# Side-chain replacements in a nanobody against a response regulator

The target was a response regulator from Thermomonosporaceae.

Target sequence: MIVDDNDRFVHALSELLVRDGFDVVGTACDRTQGLWLAAEMCPDVALIDLCLGRESGVELIADFVRLGLAPQMFMILVSSWAEDDLRELYGLSDADGYLSKMGLSGGAVRDMLCALGA

Starting nanobody, numbered sequentially: QVQLQESGGGLVQAGGSLRLSCAASEHTDGIKLLGWFRQAPGKEREFVAAINWIDDTTYYADSVKGRFTISRDNAKRTQYLQMSSLKPEDTAVYYCAAAEEPYLYGTASWYDYWGQGTQVTVSS

Here is the predicted structure of the unmutated complex.
């Protein structure tokens, strides 16, 4: 699933992932929809934006852990920041991986999932 | 609004070279990504190359890597696609495109502005 409040980005990323053979089971624009979508669709992977309007993707990831929701789901934090900077600042979060939106591709997502054993 | 105009297309023999140009008609202060796509008859538009206008990082489709080079001249508000070792399968209409954020460089629906296209035909 994709959790991001930018509709154009979500639409474009969904098209990219489907073309690369991913099944985009759903999209959510905020923390509440992200929780609901994960419970309903049981996705294998979530791409979660760091900035969800006034909310944080880190808070959503913490919610999944705290509630025991989707315990087998890989959670990837996505941001406009460089991946090394994102990992440095949020490396103690419960996220399984970190991806930059800068030059994001289907190959980058696939490589991350392979590294995680997905 | 940003308007893009391609030029430099034409007919070339296999193994030949061609340089495409894309000029912006207005100021491009908000543009951070420049790209080239192509569309052969009966096929979907496909990614060819892109350049991040902030740091000059370049991206290429595997089918053109090592043969095509994307570059830009900021003073002229122009980007270029140098095509070498051309093959008949490179025959297509080539489109210049631009986006305000350098995300998803290979995804046509991400790009905000498009040129009208220039025909490239590679004869065997």

Every structure and binding outcome described here came from computational prediction rather than measurement.

## Y105->F

The Y105->F candidate showed improved predicted binding. In the binder's CDR3 loop, tyrosine had only grazed target G103, whereas phenylalanine lay against target M102 and G103 and formed a backbone hydrogen bond with M102. Removing the hydroxyl may have let the loop settle closer, although neighbouring residues both gained and lost contacts. This candidate became the baseline.

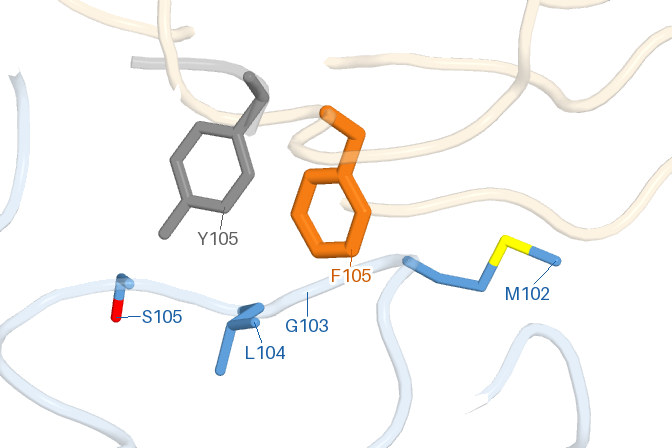
Y105->F beside target M102 and G103, with the old side chain gray, the new one orange and target residues blue. Each close-up shows one of several predicted models, with close polar atoms joined by dashes; some don't hold up in repeat predictions, and the text doesn't count them.

## Y59->N, P102->Q and L104->I

With Y59->N, P102->Q and L104->I, predicted binding deteriorated sharply versus the baseline. Binder P102 had rested on target M102, which Y59 in CDR2 grazed, and binder L104 had contacted a hydrophobic patch including target F9, A12 and L16. The candidate could not be placed reliably, leaving the cause unresolved, and was discarded.

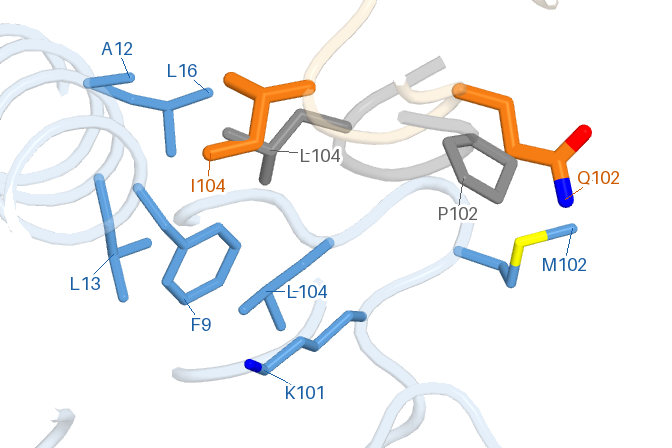
L104->I and P102->Q with target F9, A12, L16 and M102.

## I54->G, F105->Y and T107->V

Together, I54->G, F105->Y and T107->V left predicted binding about the same and were not retained. Binder position 54 made no consistent contact in either form. Tyrosine lost the backbone bond to target M102, while valine added target A12 to an existing L16 contact, possibly offsetting the reversion at 105.

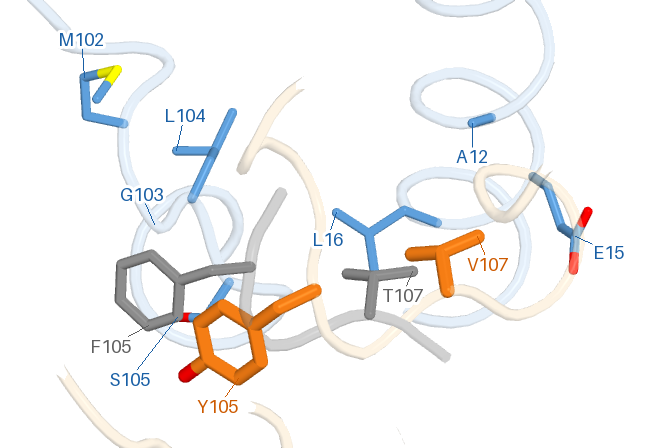
F105->Y and T107->V with target A12, L16, M102 and G103.

## G106->E, T107->V and D112->Q

The candidate with G106->E, T107->V and D112->Q, modelled in complex with the target, was seemingly a stronger binder. Where glycine had made no stable contact, glutamate formed a salt bridge with target R19, touched target S105 and hydrogen-bonded to the backbone of target G106. Valine again reached target A12 and L16, and glutamine stayed against target R8 without aspartate's salt bridge. Their contributions could not be separated, and all three entered the baseline.

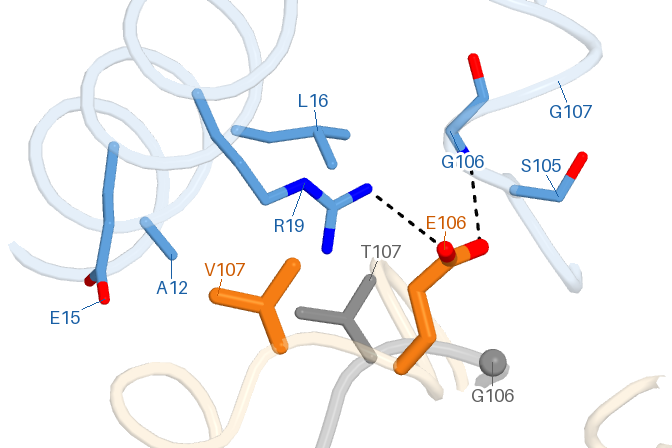
G106->E and T107->V with target A12, L16, R19 and S105.

## L104->R, E106->D and S109->D

Predicted binding with L104->R, E106->D and S109->D fell far below the baseline, which was kept. No reliable complex emerged, so any explanation rested on the old contacts. Arginine would bring charge into the target's hydrophobic patch, the shorter D106 might reach target R19 less easily, and D109 would face acidic target E15, formerly serine's hydrogen-bond partner.

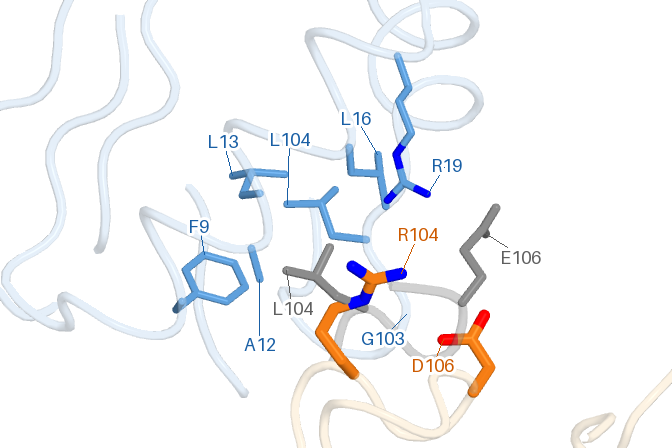
L104->R and E106->D with target F9, A12, L13 and R19.

## Y103->S, E106->G and Y111->F

The binder bearing Y103->S, E106->G and Y111->F greatly underperformed the baseline in prediction and was dropped. Binder Y103 had lain against target F9, K101 and M102, but serine reached only K101. Glycine gave up the salt bridge to target R19, and position 111 still only brushed target R8. Since earlier baselines had tolerated glycine at 106, the lost aromatic ring probably contributed.

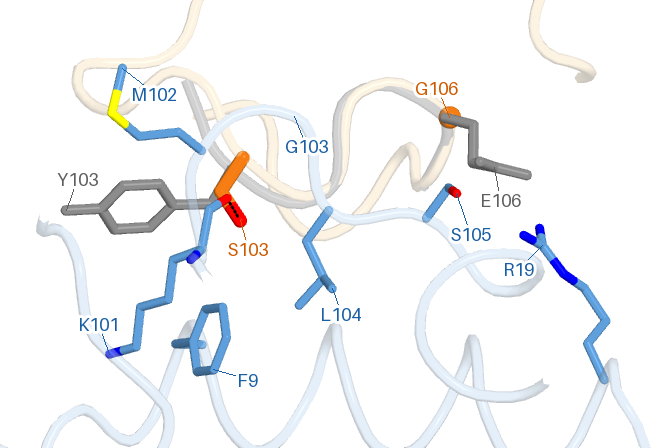
Y103->S and E106->G with target F9, R19, K101 and M102.

## Y59->V and L104->V

The candidate with Y59->V and L104->V showed reduced predicted binding and was not kept. Position 59 lost target G103, and valine at 104 retained target F9 and A12 but no longer reached target L13 or L104. The smaller side chains apparently covered too little surface, despite new backbone bonds from binder Y103.

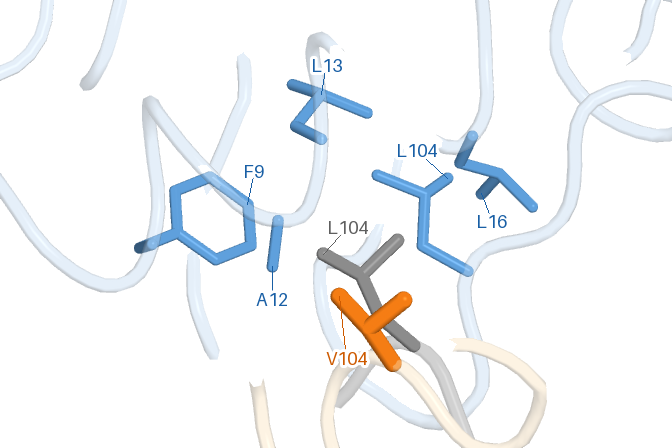
L104->V with target F9, A12, L13 and L16.

## E100->D and L104->I

With E100->D and L104->I, predicted binding improved over the baseline, and both were carried forward. Aspartate formed a salt bridge with target R8, where the longer glutamate had found no steady partner. Isoleucine added target L16 to leucine's hydrophobic contacts, and the backbone bond to target L104 passed from binder position 104 to Y103. Better charge placement, better shape or both could explain the gain.

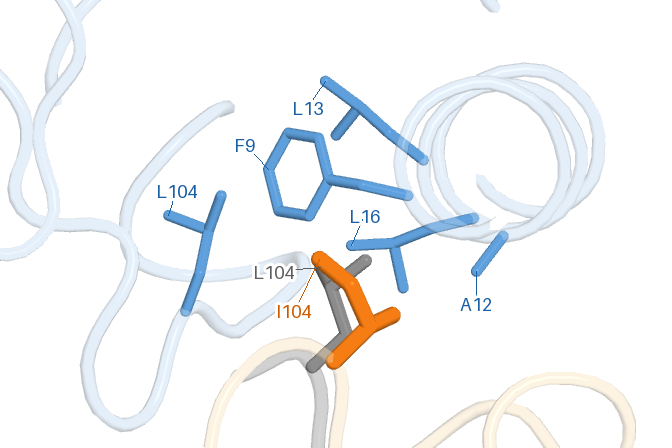
L104->I with target F9, A12, L13 and L16.

## Q112->Y

The replacement Q112->Y hurt predicted binding, so glutamine stayed. Both residues lay against target R8 and hydrogen-bonded to it, so the contacts did not explain the loss.

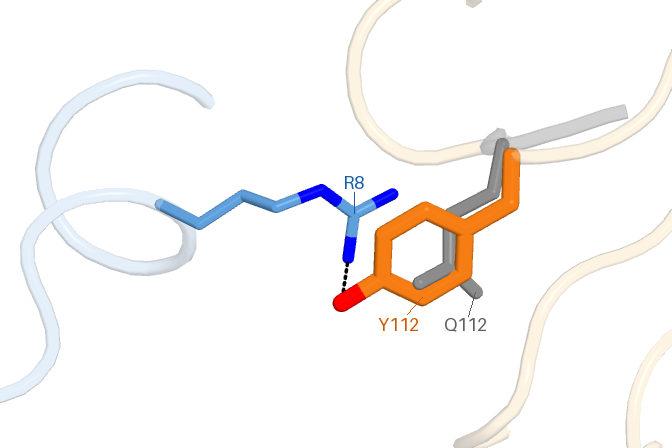
Q112->Y with target R8.

## I104->L, F105->V and S109->D

Modelled with the target, the candidate carrying I104->L, F105->V and S109->D appeared to be a weaker binder and was set aside. Leucine lost target L16, and valine kept only target G103 of the stretch that phenylalanine had covered. Aspartate exchanged serine's hydrogen bond to target E15 for a close approach of two negative charges. Thinner packing and repulsion were both plausible causes.

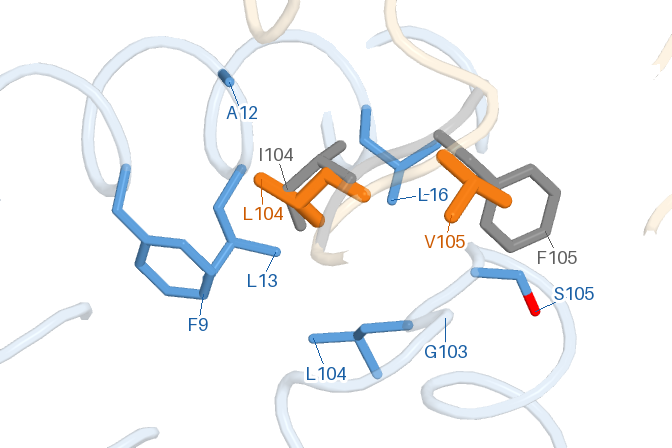
I104->L and F105->V with target F9, L16, G103 and S105.

## I104->L, S109->D and Q112->D

Predicted binding with I104->L, S109->D and Q112->D fell far short of the baseline, which stood. Leucine again lost target L16, and D109 again sat near target E15. Neither a hydrogen bond from D109 to target H11 nor the restored salt bridge from D112 to target R8 rescued the candidate, showing that added polar contacts did not guarantee a better prediction.

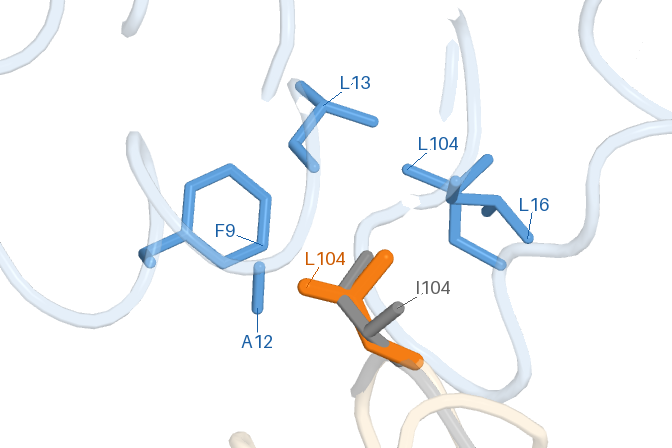
I104->L with target F9, A12, L13 and L16.

## A99->V

The binder bearing A99->V was predicted to perform like the baseline, and alanine was retained. Both residues only grazed target R8, so the extra bulk apparently had little to engage. Elsewhere, binder Y103 gained a hydrogen bond and Q112 lost one.

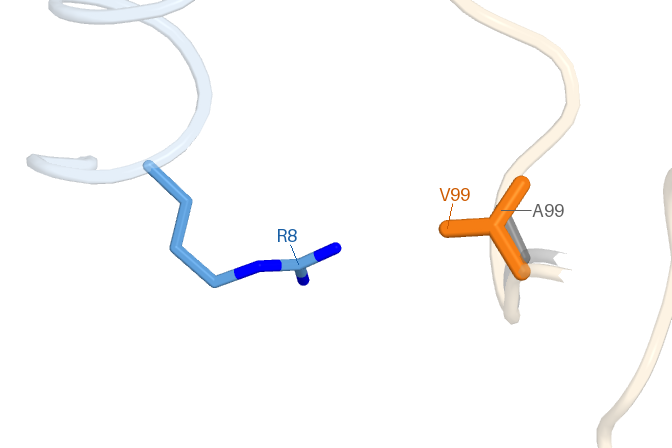
A99->V with target R8.

## W53->K and S109->Y

The candidate with W53->K and S109->Y showed improved predicted binding and became the baseline. Tyrosine traded serine's hydrogen bond to target E15 for packing along the target helix at R8, H11 and A12. Position 53, in CDR2, had no lasting contact before or after, making tyrosine the likelier contributor, although it was not tested alone. The gain came despite binder E106 losing its salt bridge to target R19.

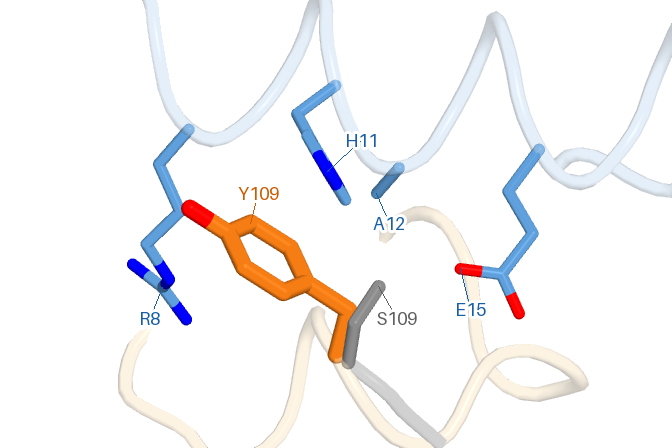
S109->Y with target R8, H11, A12 and E15.

## D100->L, P102->N and Y109->R

With D100->L, P102->N and Y109->R, predicted binding deteriorated greatly, and none was adopted. Leucine lost the salt bridge to target R8, and asparagine lost proline's packing against target M102. Arginine paired with target E15 but gave up tyrosine's packing against target R8 and A12. The new charge pair seemingly could not offset these losses.

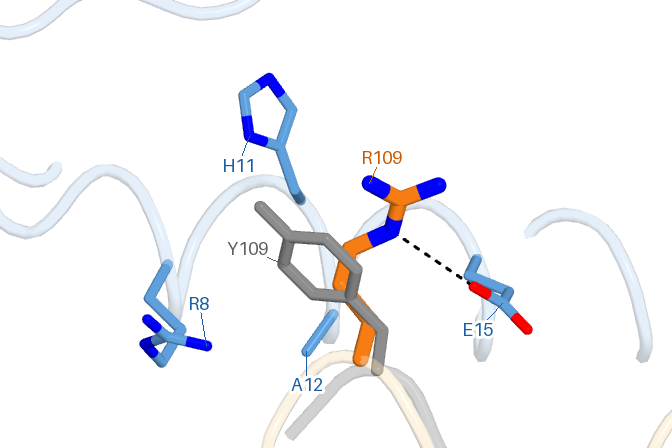
Y109->R with target R8, H11, A12 and E15.

## Y59->H and I104->M

Together, Y59->H and I104->M weakened predicted binding and were not retained. Histidine lost target G103, while methionine reached the same hydrophobic residues as isoleucine. Binder P102 and Y103 each lost a backbone bond, however, and Y103 left target S80, suggesting a less well seated loop.

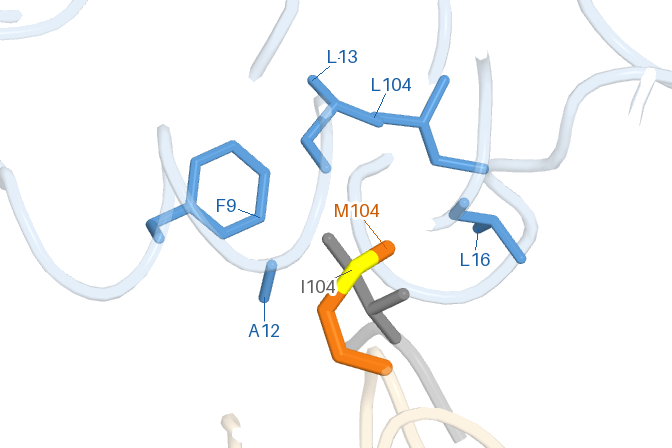
I104->M with target F9, A12, L13 and L16.

## The resulting design and the target's preferences

The best design carried W53->K, E100->D, L104->I, Y105->F, G106->E, T107->V, S109->Y and D112->Q. It was predicted to bind far better than the starting nanobody, with a confidently modelled interface.

Final sequence: QVQLQESGGGLVQAGGSLRLSCAASEHTDGIKLLGWFRQAPGKEREFVAAINKIDDTTYYADSVKGRFTISRDNAKRTQYLQMSSLKPEDTAVYYCAAADEPYIFEVAYWYQYWGQGTQVTVSS

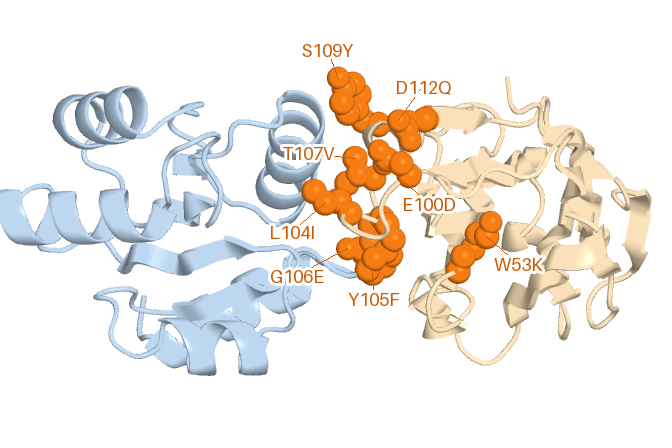
The final complex, with the target pale blue, the binder pale orange and side chains differing from the start as orange spheres.

The predictions favored a CDR3 with a hydrophobic centre. Binder I104 covered target F9, A12, L13 and L16, with V107, Y109 and W110 lying along the same helix. Binder P102, Y103 and F105 set their rings against the target loop from K101 to S105, supported by backbone hydrogen bonds and by Y59 from CDR2. At the polar edges, the favored design placed a short acid at 100 and glutamine at 112 against target R8, and glutamate at 106 near target L16 and R19.

The predictions disfavored candidates with arginine, valine or methionine at binder position 104, small side chains at 103 or 105, amides in place of P102, replacements of Y59, tyrosine at 112, or an acid at 109 beside target E15. Most of these preferences were inferred from combined replacements. Only phenylalanine over tyrosine at 105 and glutamine over tyrosine at 112 were favored in isolation.